Shaping a minibinder for a Nitrosomonadaceae inclusion body protein

The target is an inclusion body protein from Nitrosomonadaceae, or possibly one domain of it: MATSQINLPILGGVRDSTNPPGMAWVGARPYLLFDGTTDELITWSFRMPSDYASGLAVKWQYSMLSATTGVVRIGAQVMAASDGDNIDTDSYDTQNTPADVTVPATAGLMGEISLAFPTVDSLAAGDYISVQLRRENAVSPGTNATGDMEVWAIALTYTTT

The starting design is a minibinder of 78 residues: SLSSEEIAEKFIAIAEKLEGSKLSKQDERTIRNLAKALKNASHGEQIEILQAVANWLGFSPEQMYEFIEAALKILESQ

Co-folded model of the target and the binder:
């Protein structure tokens, strides 16, 4: 058994129509801006690799625009459709337990936050999968970090067959 | 020549005209960040970045062409 990775390209996500994150650039390096007050959402959809076995998780590589204290929280939901499923009536699973991390003590330092997906809508290898990701600003316990979370890279990880 | 903010205001006006409504605060912010990014970008990089933003905003192919053309004209006048 091994671990594999799926890169979720920053420019390849579909923004939420109501509460999208922002975008910005440093030279040729794009990043997403997740607000510190409104929960903002983005989705990737694709075919799950044929070697998927279990253990789906997401990792976000981020920095804070200005905050030096506090917590960032991320949430995720997954929808999967196997052959024969009705795509029109399928729905996202119950939201996975959010992940929290204390932000780096200096604004601009890179950090990482990981979220495991124990609830994956009966995901199987080869399924159509849609992963909806968000920053959640209702942090408890702890204090939500002020201002933008700058997200530079997002990847899924999983255990292979 | 125009400041980054004045360029952004022109880009916002173009995008709002194409949308037929005011942009959300985050979309407006994205366009302000776009204006900053384009000032030092090569022509090829400008096209790639403009296409990415047009896709992000959900423009049709016709709207994308119009947005990119108008934005490049503003940049050329600098």
């Amino acid at each position: 058994m091994a671990t594999s990775q799926i890169n979720l390209p920053i420019l390849g996500g579909v923004r939420d129509s109501t509460n999208p994150p922002g975008m910005a650039w440093v030279g040729a390096r794009p990043y997403l801006l997740f607000d510190g007050t409104t929960d903002e959402l983005i989705t990737w959809s694709f075919r799950m690799p044929s070697d998927y076995a279990s253990g789906l998780a997401v990792k976000w590589q981020y920095s804070m625009l200005s905050a030096t204290t506090g917590v960032v929280r991320i949430g995720a939901q997954v929808m999967a459709a196997s052959d024969g499923d009705n795509i029109d009536t399928d729905s996202y699973d119950t939201q996975n337990t959010p992940a929290d991390v204390t932000v780096p003590a200096t604004a601009g330092l890179m950090g990482e936050i990981s979220l495991a997906f124990p609830t994956v809508d009966s995901l199987a290898a080869g399924d159509y999968i849609s992963v909806q990701l968000r920053r959640e600003n209702a942090v408890s316990p702890g204090t939500n970090a002020t201002g933008d979370m700058e997200v530079w890279a997002i990847a899924l990880t999983y255990t292979t067959t | 020549s125009l400041s980054s903010e004045e360029i952004a205001e022109k880009f916002i006006a173009i995008a709002e005209k194409l949308e037929g409504s005011k942009l959300s605060k985050q979309d407006e912010r994205t366009i302000r960040n776009l204006a900053k990014a384009l000032k030092n970008a090569s022509h090829g990089e400008q096209i790639e970045i403009l296409q990415a933003v047009a896709n992000w905003l959900g423009f049709s192919p016709e709207q994308m062409y119009e947005f990119i053309e108008a934005a490049l004209k503003i940049l050329e006048s600098q």

The site lies across strands of the target that offer nonpolar side chains, among them M23, W25, L32 and I42. Nearby are the target's L11, on a helix, and the charged R15, E40 and D148. The binder meets this surface with its second and third helices. From helix 2, T30 and N33 hydrogen bond to the backbone of target M23, and D27 pairs with target R15. From helix 3, I49 and V53 rest against target W25, and W56 lies against target M23 and its neighbours.

All the structures and outcomes here come from computation, and none has been checked by experiment. Each trial edits the binder and is compared with the parent sequence, meaning the best design up to that point.

1. What happens with A70->G, in helix 4? Predicted binding is about the same. Neither alanine nor glycine keeps up any contact with the target here. Glycine generally suits a helix less well than alanine, but no clear cost appears, and the parent sequence keeps A70.

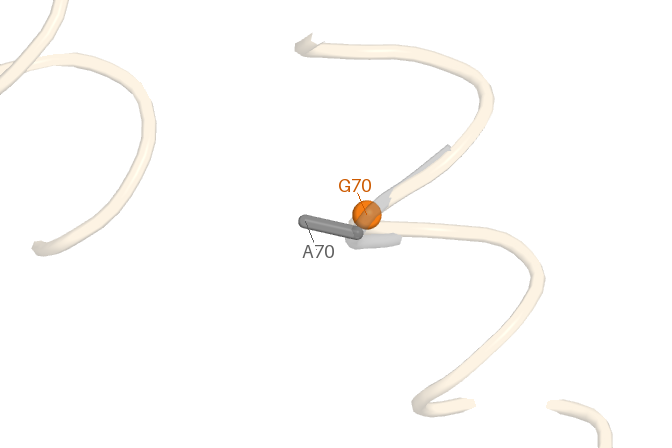
The binder's A70->G is shown with the old side chain gray and the new one orange, while target residues, blue in close-ups, are too distant to be drawn. Here and below, any dashes link polar atoms that lie close in one sampled model; the description keeps to bonds found in a majority of the models.

2. How does the binder fare with L34->Y in helix 2 and A52->K in helix 3? It is a far poorer predicted binder. In the parent sequence, L34 just grazes target W25 and A52 sits against target L11, whereas the variant cannot be placed reliably on the target. Both edits bring bulk and a polar group to a nonpolar surface, so crowding is plausible, though either could be responsible. Neither is kept.

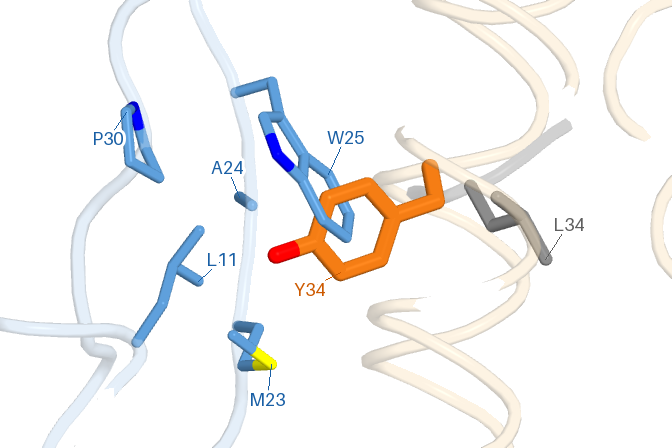
L34->Y is shown with the variant laid onto the parent's pose, near target L11, M23, A24, W25 and P30.

3. What if Q26->N shortens a helix 2 side chain by one carbon? Predicted binding is weaker. Q26 lies against target P21 and E40, hydrogen bonding to E40 and to the backbone of target L33. Asparagine keeps the bond to E40 but loses the packing, and its backbone partner becomes target P20. A backbone hydrogen bond from binder L57 to target R15 also disappears. The shorter reach seems to fit less well, and Q26 stays.

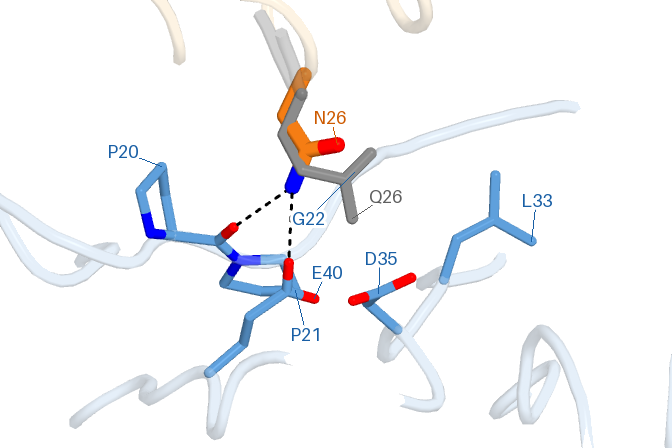
Q26->N is shown among target P20, P21, G22, L33 and E40.

4. And what of Q26->R at the same position? This is a large predicted loss. Where glutamine has defined contacts with target P21, L33 and E40, the arginine variant has no dependable bound arrangement. A positive charge might be expected to suit E40, so perhaps the broad guanidinium group is hard to accommodate, but the contacts cannot settle this. The edit is dropped.

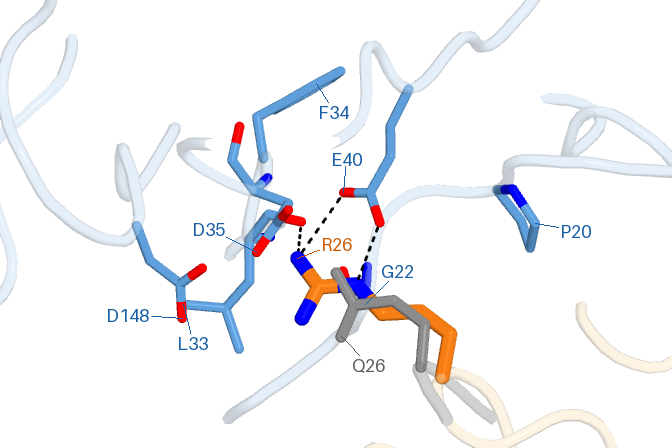
Q26->R is shown with target P20, G22, L33, D35, E40 and D148.

5. What follows from R29->E, T30->F and A37->T, all along helix 2? Together they are predicted to weaken binding greatly. In the parent sequence, R29 leans on target L33 and forms a salt bridge with target D148, T30 packs and hydrogen bonds at target M23, and A37 touches target W25. No convincing complex emerges for the variant. Charge reversal, a bulky ring replacing a hydroxyl and a branched residue in a helix could each contribute. The parent sequence stands.

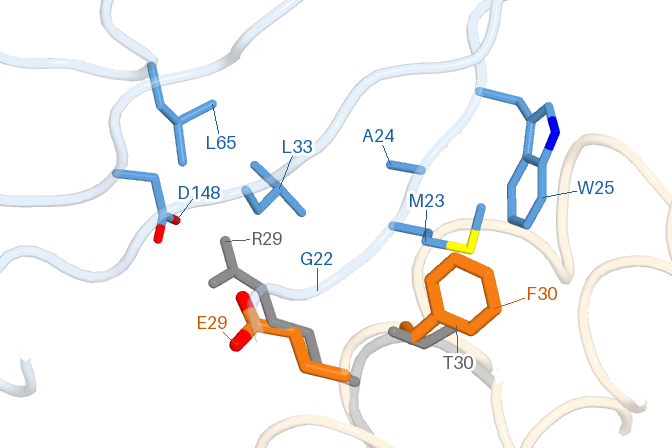
T30->F and R29->E are shown with the variant overlaid on the parent's pose, beside target M23, W25, L33 and D148.

6. What do L34->M in helix 2, V53->F in helix 3 and I74->V in helix 4 do together? They give a better predicted binder, and all three enter the parent sequence. M34 settles against target W25, which leucine only brushed, and F53 meets the same ring with a larger, aromatic side chain. Position 74 has no lasting target contact before or after. Binder T30 now also reaches W25, and binder E45 and I49 reach target A28, although binder Q26 loses its bond to target L33 and its packing against target E40. Fuller enclosure of W25 is a likely explanation, but no single edit can take the credit.

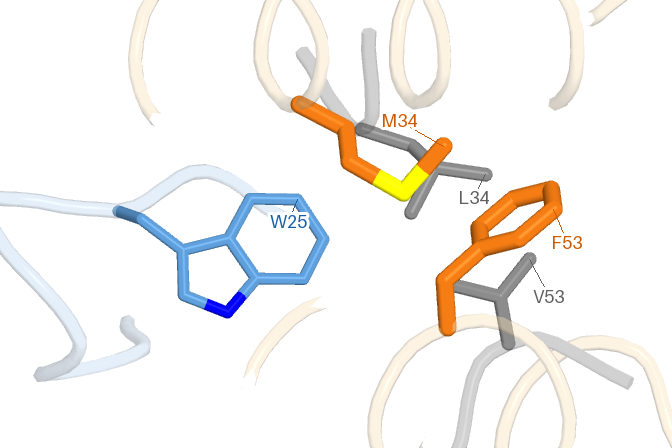
V53->F and L34->M are shown beside target W25.

7. What comes of T30->N, one small polar residue for another in helix 2? Predicted binding is much weaker. Asparagine retains the packing and backbone hydrogen bond at target M23, but touches target G22 in place of W25. Binder Q26 also loses its packing against target P21, and binder I49 against target A28. The hydrogen bond alone is apparently not enough, and threonine's branched shape and methyl group may matter too. T30 remains.

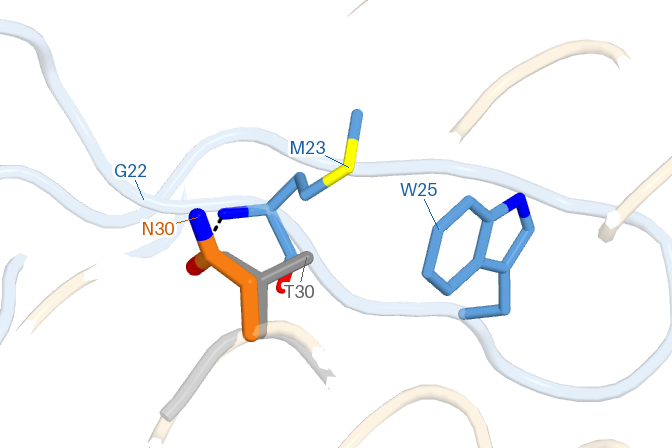
T30->N is shown with target G22, M23 and W25.

8. Suppose R29->A in helix 2 comes with E45->D and I49->L in helix 3: what then? The result is a large predicted loss, and none is kept. The parent's R29 pairs with target D148, its E45 touches target A28, and its I49 spans target W25 and A28. The variant's position on the target is too uncertain to show which contacts survive, so the removed charge, shortened acid and altered branching cannot be told apart here.

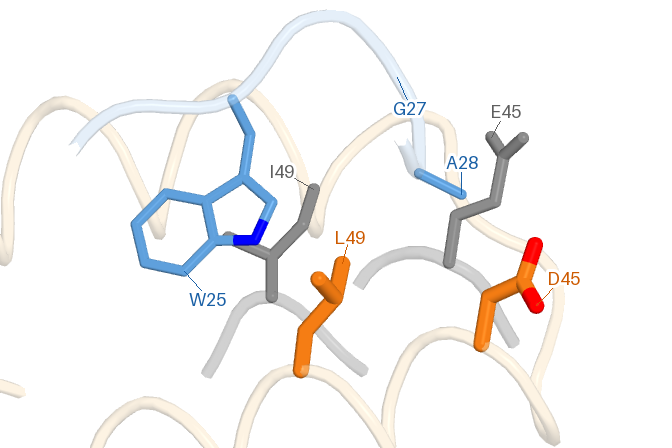
I49->L and E45->D are shown near target W25, G27 and A28.

9. How about M34->Q in helix 2, with A52->G and F53->N in helix 3? This variant is a much poorer predicted binder, with no trustworthy placement on the target. Binder M34 and F53 had covered target W25, and binder A52 had met target L11. Two polar amides and a glycine probably remove too much nonpolar surface, and glycine may also loosen the helix, but their shares are unknown. The parent sequence is unchanged.

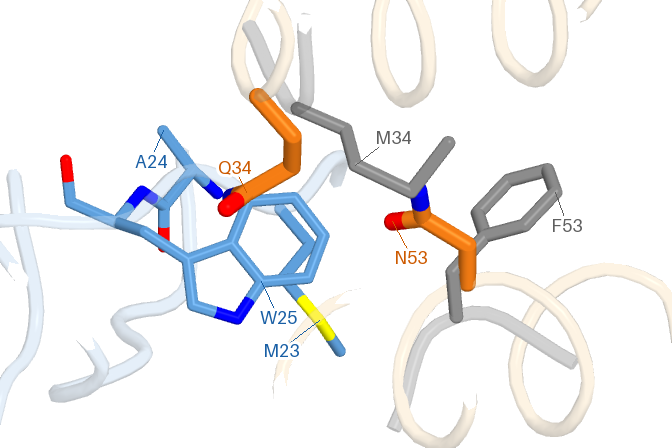
M34->Q and F53->N are shown with the variant set onto the parent's pose, next to target M23, A24 and W25.

10. What does R29->H do on its own in helix 2? Predicted binding is essentially level, and R29 stays. Arginine's salt bridge with target D148 goes, and histidine makes no persistent contact in its place. That bridge therefore seems to contribute little, which suggests that losing it does not by itself explain trials 5 and 8.

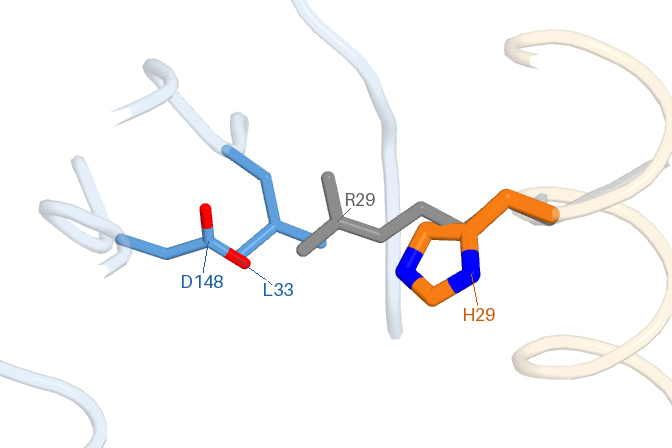
R29->H is shown with target L33 and D148.

11. Where does Q26->K, in helix 2, lead? Predicted binding is stronger, and K26 joins the parent sequence. Glutamine at this stage hydrogen bonds to target E40 and the backbone of target P20 while lying along target P21 and G22. Lysine keeps that packing, gives up the backbone bond and forms a salt bridge with E40. Charge is unlikely to be the whole story, since arginine fared badly in an earlier parent. Lysine's slender chain may deliver the charge in a shape that fits.

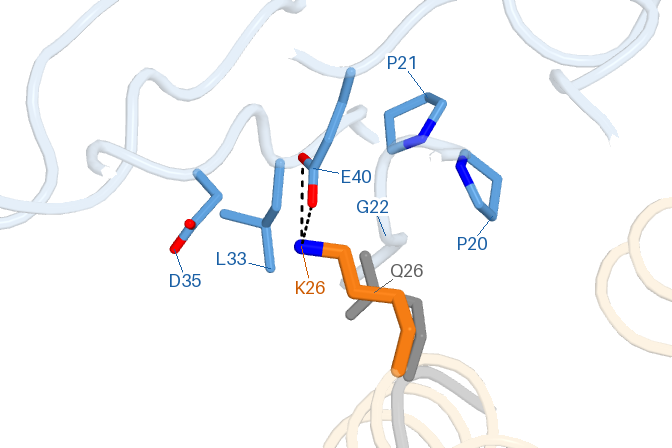
Q26->K is shown among target P20, P21, G22, L33 and E40.

12. What is the effect of A52->S and N55->E in helix 3? The pair is a predicted gain, and both are carried forward. S52 keeps alanine's contact with target L11 and adds a hydrogen bond to target W25. E55 lies against L11, which asparagine hardly reached. Binder E48 also picks up target A28, while binder A37 eases away from W25. A small hydroxyl beside the tryptophan and a longer side chain over the leucine could both help, and the trial does not separate them.

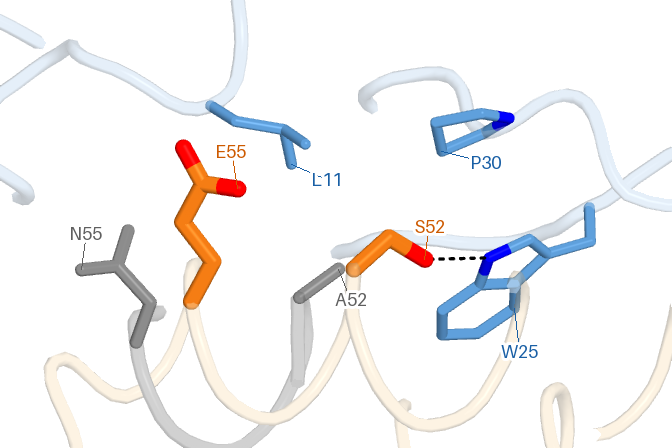
A52->S and N55->E are shown with target L11, W25 and P30.

13. What about G58->R, in the loop after helix 3? It is predicted to strengthen binding, and the parent sequence takes it up. Glycine has no regular contact with the target, whereas arginine hydrogen bonds to the backbone of target L11 and G13. Binder W56 gains a contact with L11 as well. Arginine's length and multiple donors suit exposed backbone carbonyls, so it probably adds an anchor at this edge of the site.

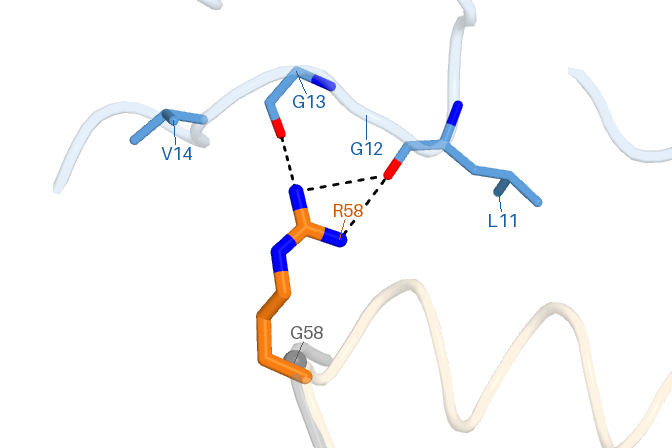
G58->R is shown beside target L11, G12, G13 and V14.

14. How does A37->M, in helix 2, turn out? It makes a poorer predicted binder, so A37 is retained. Alanine only skims target W25 and G27, while methionine presses against target W25, V26 and G27. These added contacts do not explain the loss, and they show that touching more of the target need not improve a prediction.

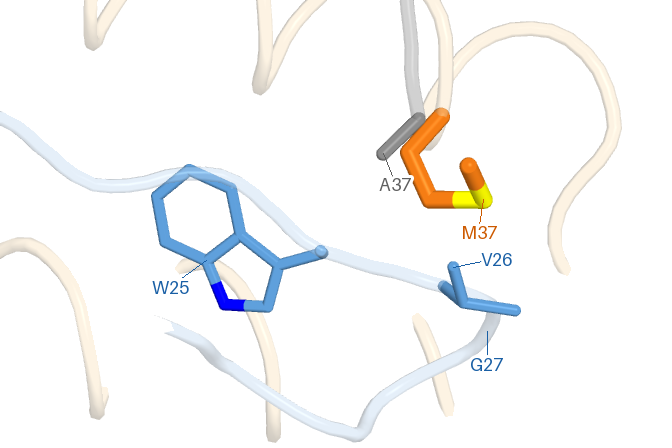
A37->M is shown against target W25, V26 and G27.

15. What happens when E45->D, in helix 3, is made alone? Predicted binding hardly moves, and E45 is kept. Both acids rest against target A28, so either length seems acceptable. This turns suspicion in trial 8 toward I49->L, R29->A or the combination, though the parent sequence has changed since then.

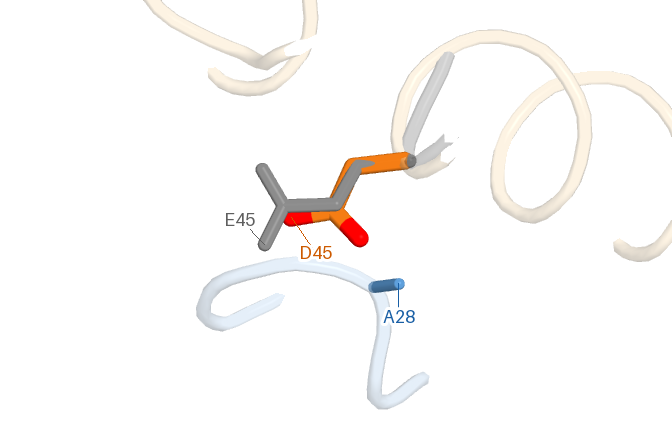
E45->D is shown next to target A28.

16. What results from W56->D in helix 3? Predicted binding is far weaker, and the edit is discarded. Tryptophan nestles among target L11, R15, P21, M23, L32 and I42, and its backbone hydrogen bonds to R15. With aspartate, no reliable binding arrangement is found. A short, charged side chain presumably leaves this largely nonpolar patch uncovered and is costly to bury there.

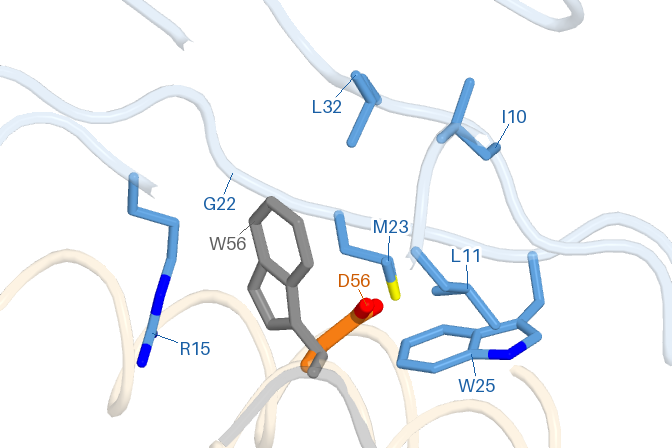
W56->D is shown with the variant laid onto the parent's pose, among target I10, L11, R15, M23, W25 and L32.

The best design overall is the one from trial 13, a far better predicted binder than the start, with a confidently modelled interface. It carries Q26->K, L34->M, A52->S, V53->F, N55->E, G58->R and I74->V.

Its sequence is: SLSSEEIAEKFIAIAEKLEGSKLSKKDERTIRNMAKALKNASHGEQIEILQSFAEWLRFSPEQMYEFIEAALKVLESQ

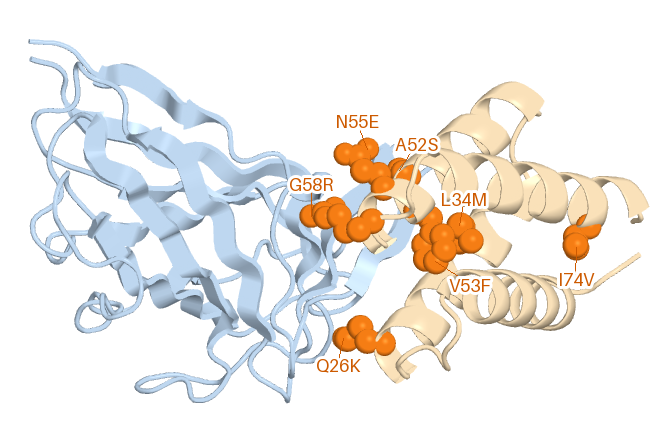
The whole final complex is shown with the target pale blue, the binder pale orange and the side chains that differ from the start as orange spheres.

So what does this target want from a binder? The predictions favor a nonpolar centre, with tryptophan at binder position 56 covering the patch around target M23, L32 and I42. They favor surrounding target W25 with binder M34, I49 and F53, and keeping threonine at binder position 30, where it both touches that ring and bonds to the backbone of target M23. A small hydroxyl at binder position 52 and glutamate at 55 appear to suit the area around target W25 and L11, although these, like M34 and F53, are supported only in combination.

Around that centre, the predictions favor polar side chains with suitable reach: binder K26 for target E40, and binder R58 for the backbone of target L11 and G13. Binder D27 and N33 retain their modelled bonds to target R15 and M23 but are never varied, while binder positions 29, 45 and 70 tolerate the single edits tried. On the binder, the predictions argue against aspartate at 56, asparagine at 30, asparagine or arginine at 26 and methionine at 37. Less certainly, since those edits come in groups, they also argue against bringing amides or bulky polar side chains to positions 34, 52 and 53.